Q: The target is a peptidase, possibly just one domain of it, with this sequence: MAVEDRTSTVEGAAEGTATETLAAAESTEALAVRYSVAPGVRLKVRSGPGTQYQLIKVLPLGARVPINCQKPGEWVTGTYGTTNIWDNIANGQYVSDAYVNTGSDGYVAPRCA

The starting nanobody is: QVQLQESGGGLVQAGGSLRLSCAGSGRISDSYDMAWFRQAPGKEREFVSSIDSTGGSTVYRDSVKGRFTIARDNAANAVYLQMNSLKPEDTAVYYCAAIREGSKLAYWGQGTQVTVSS

In silico complex, binder last:
Amino acid sequence: MAVEDRTSTVEGAAEGTATETLAAAESTEALAVRYSVAPGVRLKVRSGPGTQYQLIKVLPLGARVPINCQKPGEWVTGTYGTTNIWDNIANGQYVSDAYVNTGSDGYVAPRCA
Amino acid sequence: QVQLQESGGGLVQAGGSLRLSCAGSGRISDSYDMAWFRQAPGKEREFVSSIDSTGGSTVYRDSVKGRFTIARDNAANAVYLQMNSLKPEDTAVYYCAAIREGSKLAYWGQGTQVTVSS
């Protein structure tokens, strides 16, 4: 299996998400912002902020991730530059920000504790 | 805006020591995390060590832990890499890098050659 389909786990993507519900859902408690992973990259998810932490999984091409908090760790050179920022995308799951398109050269989420 | 210059490289025999320095022409003393990278011929540039803007947090590549020490002197606007117990596999061009905390934009020095003969 080369790639399983998290776009279909988002299954409503082609349908429910592109719907006209935008107007109704645009409250101040809108869903958490998600950021695209760099084109052509299957981004590795680690148990901590470095490549020596256990590899948990590999995100499929075209993945989008939330950023719960950010913390410094191992310096990584990636698509968007060289950085030591790592993004927490779920409990115990970290990716290097060097491959995440935040549109910012600084923090976009609180510092992790 | 930040310019970095490495110095202190040279030829040394295995088991010897060198101290690399990285001097900044910009304000690196208060807002920048600093790192050393190295690149051997025909290999990818690899992380060696880093130190945060305050000097309180340091990170080392496993293969240099216990042999290399990174330090910063914010008053002198400089970062140092003390390299002890040098091995032939430490031979590389060593680069200093600076990044504003939380930034994806790094500034790089020109590099300094370290050659460890057996």

A: All structures and binding effects here are model predictions, so experiments might show something different.

Q: Numbering sequentially along each chain, the first round changes nanobody Asp33 to Trp in CDR1 and Ile99 to Gln in CDR3. Is that a gain or a loss for binding?

A: A predicted loss. The substitutions replace a charge with a large ring and a hydrophobic side chain with a polar one. Neither design is placed reliably on the target, so contacts offer no explanation. The starting design remains the template, the best so far and the base for the next round.

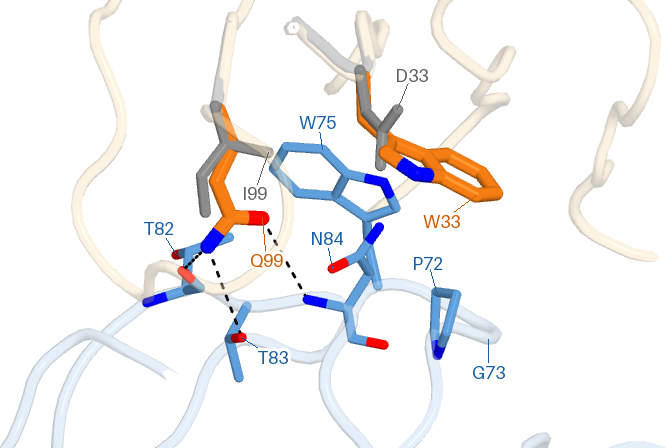
Asp33 to Trp and Ile99 to Gln near target Trp75 and Asn84, with the old binder overlaid on the new pose, old side chains gray, new ones orange and target residues blue. Each close-up shows one of several predicted models, with close polar atoms joined by dashes; only those that persist from model to model count as bonds in the text.

Q: True or false: Ala35 to Leu in CDR1, with Ile99 to Ser and Lys104 to Tyr in CDR3, would favor binding.

A: False; it is predicted to disfavor binding. Two side chains grow, one shrinks and a positive charge disappears, but the binding position stays too uncertain to say which matters.

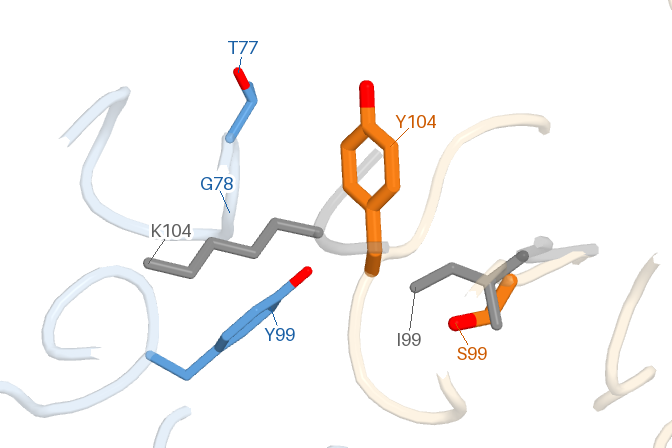
Lys104 to Tyr and Ile99 to Ser with target Thr77, Gly78 and Tyr99, the old binder overlaid on the new pose.

Q: Tag Gly102 to Glu plus Lys104 to Trp, both in CDR3, as better, worse or a tie.

A: Worse, by prediction. The loop becomes more negative and gives up a flexible glycine. There is still no trustworthy arrangement from which to read a cause.

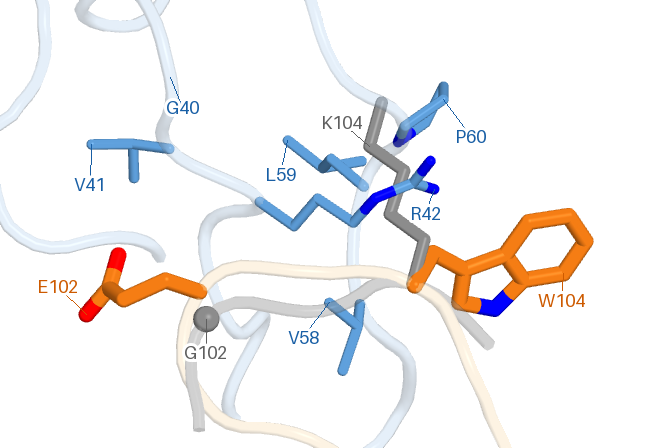
Gly102 to Glu and Lys104 to Trp with target Arg42, Val58 and Pro60, the old binder overlaid on the new pose.

Q: Does Asp33 to Asn, with Ala97 to Phe at the base of CDR3, lose affinity?

A: Yes, predicted affinity falls. Asparagine keeps aspartate's shape without its charge, while phenylalanine needs far more room than alanine. With the docking unresolved, neither can be blamed.

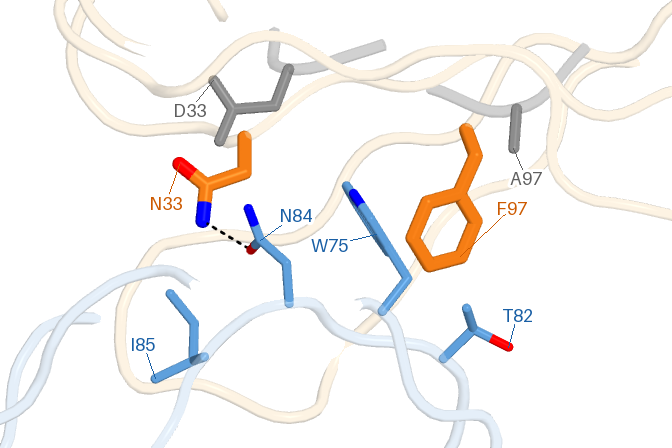
Asp33 to Asn and Ala97 to Phe with target Trp75, Thr82 and Asn84.

Q: Rank Ala35 to Gln, plus Ser103 to Tyr in CDR3, against the template. Which binds more strongly?

A: The template, in the model. Both new side chains are longer and can form hydrogen bonds, but no dependable interface emerges to explain the result.

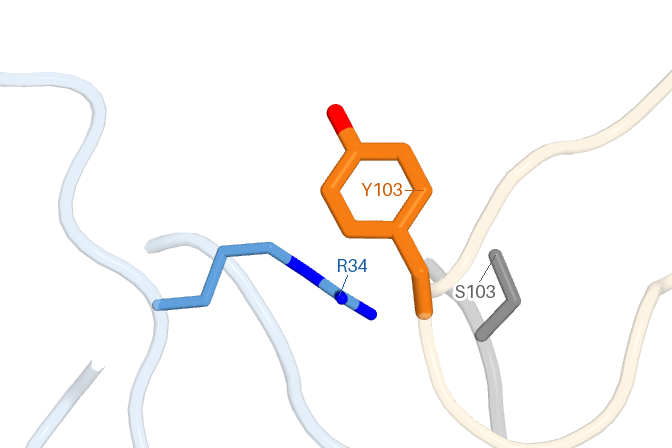
Ser103 to Tyr with target Arg34, the old binder overlaid on the new pose.

Q: Are Ala97 to Gly, Ile99 to Phe and Glu101 to Thr, all in CDR3, a gain or a loss?

A: A computed loss. The loop gains flexibility and an aromatic ring and sheds an acid. Its placement remains uncertain, leaving the reason open.

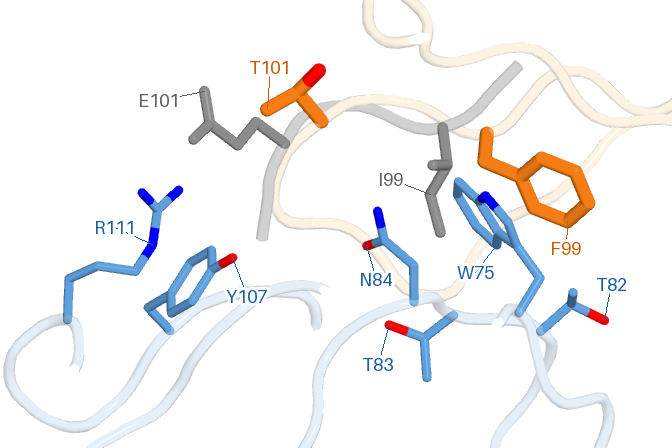
Ile99 to Phe and Glu101 to Thr with target Trp75, Tyr107 and Arg111.

Q: True or false: Asp33 to Gly, Ser103 to Ala and Lys104 to His would favor binding.

A: False; weaker binding is expected. These remove an acid, a hydroxyl and a dependable positive charge, again without yielding contacts firm enough to interpret. The template is still the starting design.

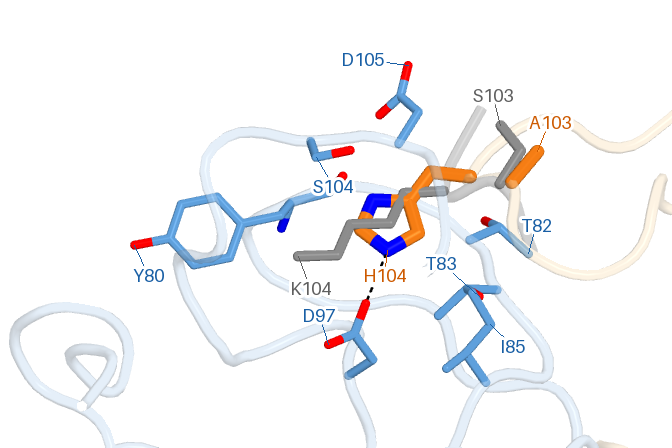
Lys104 to His and Ser103 to Ala with target Thr82, Asp97 and Asp105.

Q: Better, worse or a tie: Ile99 to Val with Glu101 to Asp?

A: Far better, in the prediction, and this becomes the template. Each side chain loses one carbon while keeping its character, and the nanobody now settles into a definite position. Its Val99 rests against target Trp75. Its Asp101 lies against target Tyr107, hydrogen-bonds to it and forms a salt bridge with target Arg111.

The chemistry matches: a hydrophobic group meets an indole ring, and an acid meets a base. Shorter side chains may let CDR3 sit closer, though the two substitutions cannot be credited separately.

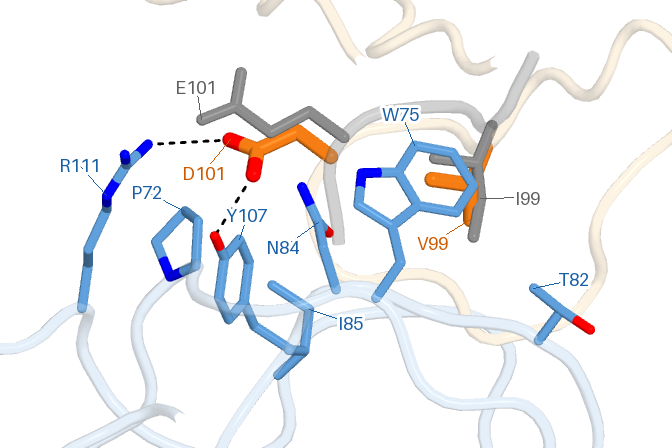
Ile99 to Val and Glu101 to Asp with target Trp75, Tyr107 and Arg111.

Q: Does Asp33 to Asn with Ala97 to Thr lose affinity?

A: Yes, a large loss is predicted. In the template, nanobody Asp33 hydrogen-bonds to target Asn84, and nanobody Ala97 grazes target Trp75. The variant no longer docks convincingly. Asparagine could be a poorer hydrogen-bond acceptor, or branched threonine could crowd the ring; the pairing leaves both possible.

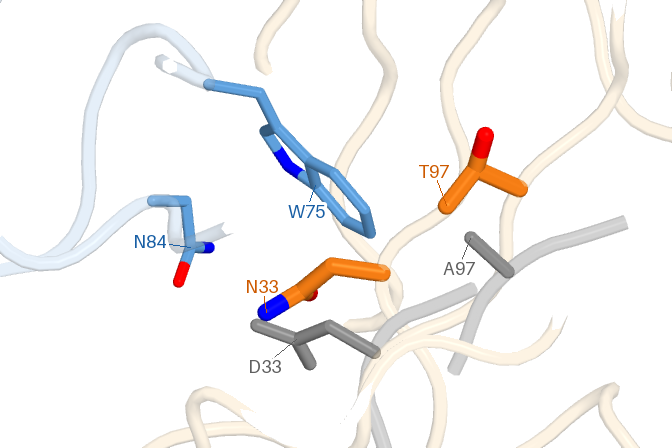
Asp33 to Asn and Ala97 to Thr with target Trp75 and Asn84.

Q: Which binds more strongly, the template or a variant with Met34 to Thr in CDR1 and Lys104 to Arg?

A: The variant is predicted to be stronger, and both substitutions carry forward. Nanobody position 34 only brushes target Trp75 either way. Arg104 keeps what lysine had: a salt bridge with target Asp97, packing against target Tyr80, Thr83 and Asp97, and hydrogen bonds to target Thr102 and the backbone of Thr82, Asp97 and Val100.

It adds hydrogen bonds to the target's Ser104 backbone and, through its own backbone, to target Asp105. Elsewhere, nanobody Asp33 fits closer against target Asn84, while nanobody Arg100 loses a salt bridge with target Asp105. Arginine's extra hydrogen-bond donors may help, but Thr34 could also contribute.

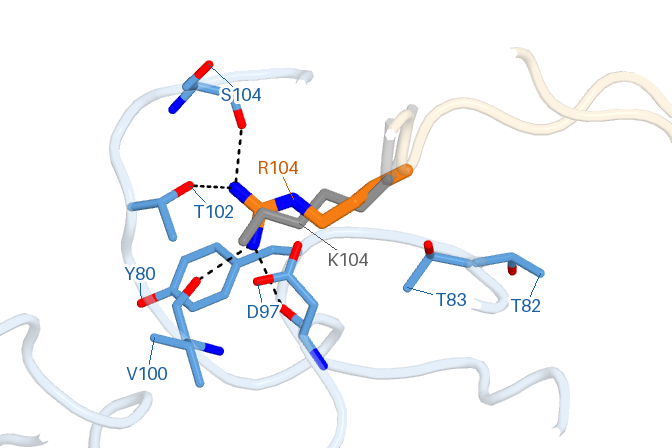
Lys104 to Arg with target Tyr80, Asp97, Thr102 and Ser104.

Q: Gain or loss: Ser50 to Asn in CDR2, with Arg104 to Tyr and Leu105 to Val in CDR3?

A: A large predicted loss. Nanobody Ser50 had lain against target Trp75, Leu105 against target Asp105, and Arg104 had paired with target Asp97. Now the whole placement is in doubt. Tyrosine cannot make that salt bridge, a plausible cause, although a larger residue beside the tryptophan or a shorter one at 105 may matter too.

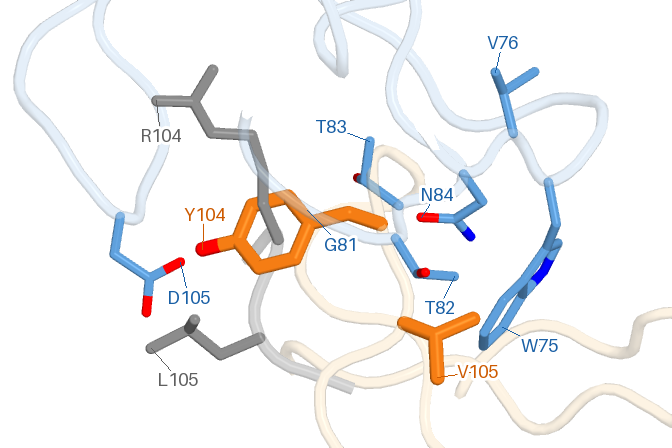
Arg104 to Tyr and Leu105 to Val with target Thr82, Thr83 and Asp105, the variant overlaid on the earlier design's pose.

Q: True or false: Ala98 to Lys, Val99 to Leu and Gly102 to Ile, all in CDR3, would favor binding.

A: False; modelled binding is far worse, with no reliable docking. In the template, nanobody Ala98 skims target Trp75, Val99 sits against it, and Gly102 passes lightly over target Ile85 and Asp105 through Tyr107. All three substitutions add bulk, suggesting that the loop has little spare room, without showing where.

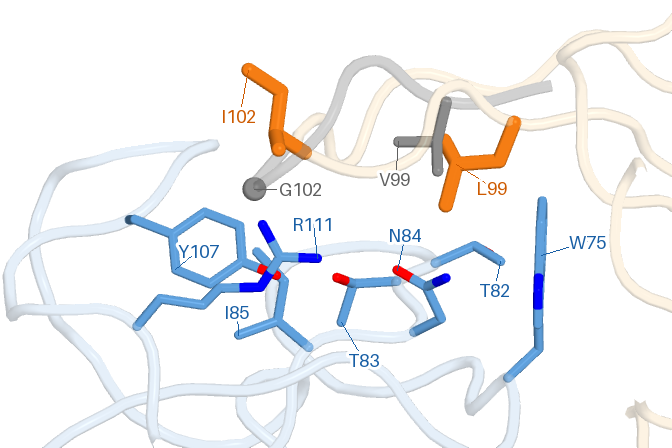
Val99 to Leu and Gly102 to Ile with target Trp75, Ile85 and Tyr107.

Q: How would you tag Gly102 to Arg with Leu105 to Phe?

A: Worse, as computed. Nanobody Arg102 gains a backbone hydrogen bond with target Tyr107 and lies against Tyr107 and Arg111, but this brings two positive charges together. Nanobody Asp101 also loses its hydrogen bond and packing with Tyr107.

Nanobody Phe105 meets target Asp105 as leucine did, and new contacts appear elsewhere, including nanobody Phe37 with target Thr82. Repulsion and the disturbance to Asp101 probably outweigh these additions.

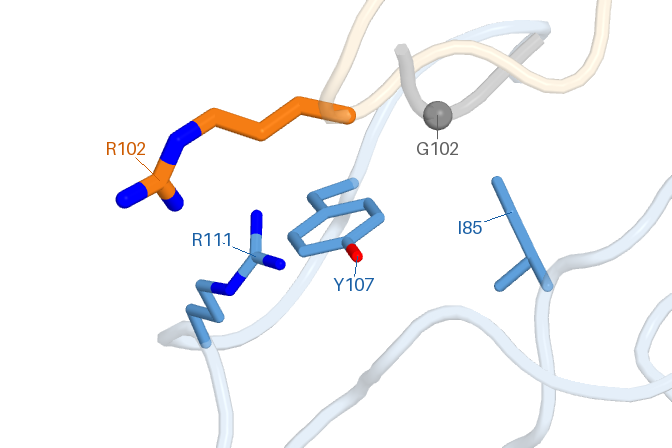
Gly102 to Arg with target Ile85, Tyr107 and Arg111.

Q: Is affinity lost with Thr54 to Ser in CDR2, Asp101 to Ile and Leu105 to Gly?

A: Yes, and the predicted drop is large. Nanobody position 54 makes no lasting contact in either form. Ile101 gives up the salt bridge with target Arg111 and the hydrogen bond and packing with target Tyr107, retaining just a glancing touch on Arg111. Gly105 loses leucine's contact with target Asp105 and only grazes target Thr82.

New backbone bonds from nanobody positions 102 and 104 do not rescue the design. Placing a hydrocarbon where the target offers polar partners is a likely cost, though it is not tested alone.

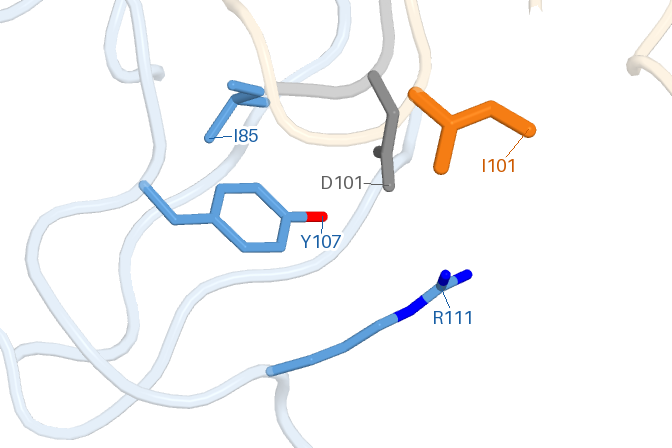
Asp101 to Ile with target Ile85, Tyr107 and Arg111.

Q: Rank the template against a variant with Gly56 to Ser in CDR2, plus Arg104 to Lys and Ala106 to Ile in CDR3.

A: The variant is stronger in the model and becomes the template. Nanobody Ser56, like glycine, has no persistent target contact. Ile106 keeps alanine's contact with target Thr82 and also reaches target Trp75. Lys104 gives up target Tyr80 and most of arginine's hydrogen bonds, but keeps the salt bridge with target Asp97, lies against target Thr83, Ile85 and Asp105, and pairs backbones with Asp105.

Nanobody Asp101 now presses against target Arg111 and Gly102 bonds to the backbone of target Tyr107, while nanobody Ser103 loses hydrogen bonds and Asp33 some packing. Added hydrophobic cover on the tryptophan may explain the gain. Since arginine and lysine each arrive in an improved variant with other substitutions, neither is shown to be superior.

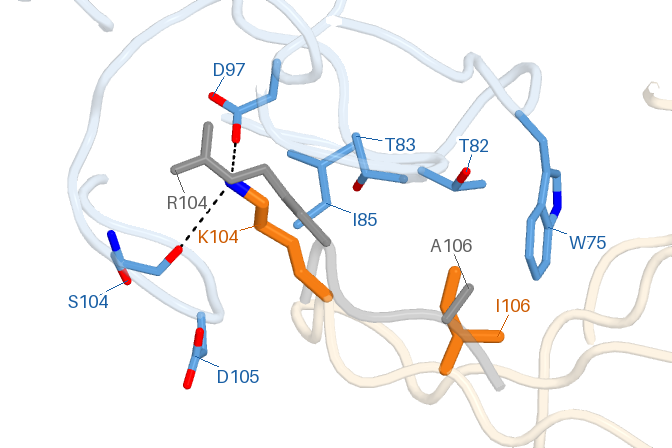
Arg104 to Lys and Ala106 to Ile with target Trp75, Thr82, Asp97 and Asp105.

Q: Is Asp33 to Pro with Ala97 to Gly a gain or a loss?

A: A predicted loss, so the template stays. Nanobody Pro33 cannot keep aspartate's hydrogen bond to target Asn84 and only brushes that residue and Trp75. Gly97 lacks the methyl group that rested against target Trp75. Either missing contact could account for the decline.

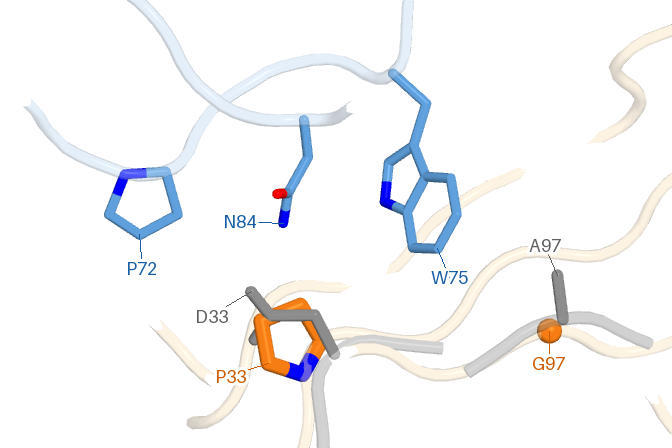
Asp33 to Pro and Ala97 to Gly with target Pro72, Trp75 and Asn84.

Q: Which design is best overall?

A: The template from round fifteen, predicted to bind far better than the start and with a confidently modelled interface. It carries Met34 to Thr, Gly56 to Ser, Ile99 to Val, Glu101 to Asp and Ala106 to Ile, with position 104 back at lysine.

Its sequence is: QVQLQESGGGLVQAGGSLRLSCAGSGRISDSYDTAWFRQAPGKEREFVSSIDSTGSSTVYRDSVKGRFTIARDNAANAVYLQMNSLKPEDTAVYYCAAVRDGSKLIYWGQGTQVTVSS

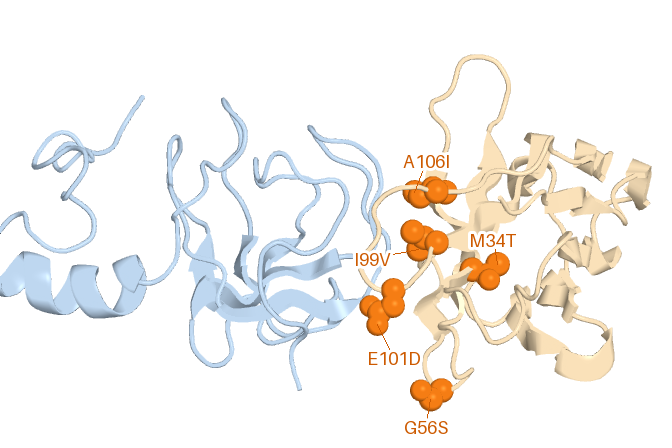
The whole final complex, with the target pale blue, the binder pale orange and side chains that differ from the start as orange spheres.

Q: What does this target want from a binder?

A: The predictions favor a snug, mostly hydrophobic cradle for target Trp75, made from nanobody Ala35, Ser50, Ala97, Val99 and Ile106 with framework Phe37 and Phe47. They also favor complementary charges in CDR3: a short acid at 101 for target Arg111 and Tyr107, and lysine or arginine at 104 for target Asp97. Supporting these are nanobody Asp33 bonding to target Asn84, Gly102 bonding to target Tyr107, Leu105 against target Asp105 and Val59 against target Glu74.

They disfavor variants that remove either CDR3 charge, put a positive residue beside target Arg111, replace nanobody Asp33 or Ala97, or add bulk at 98, 99 and 102. Every round combines substitutions, so these preferences for individual positions remain inferences.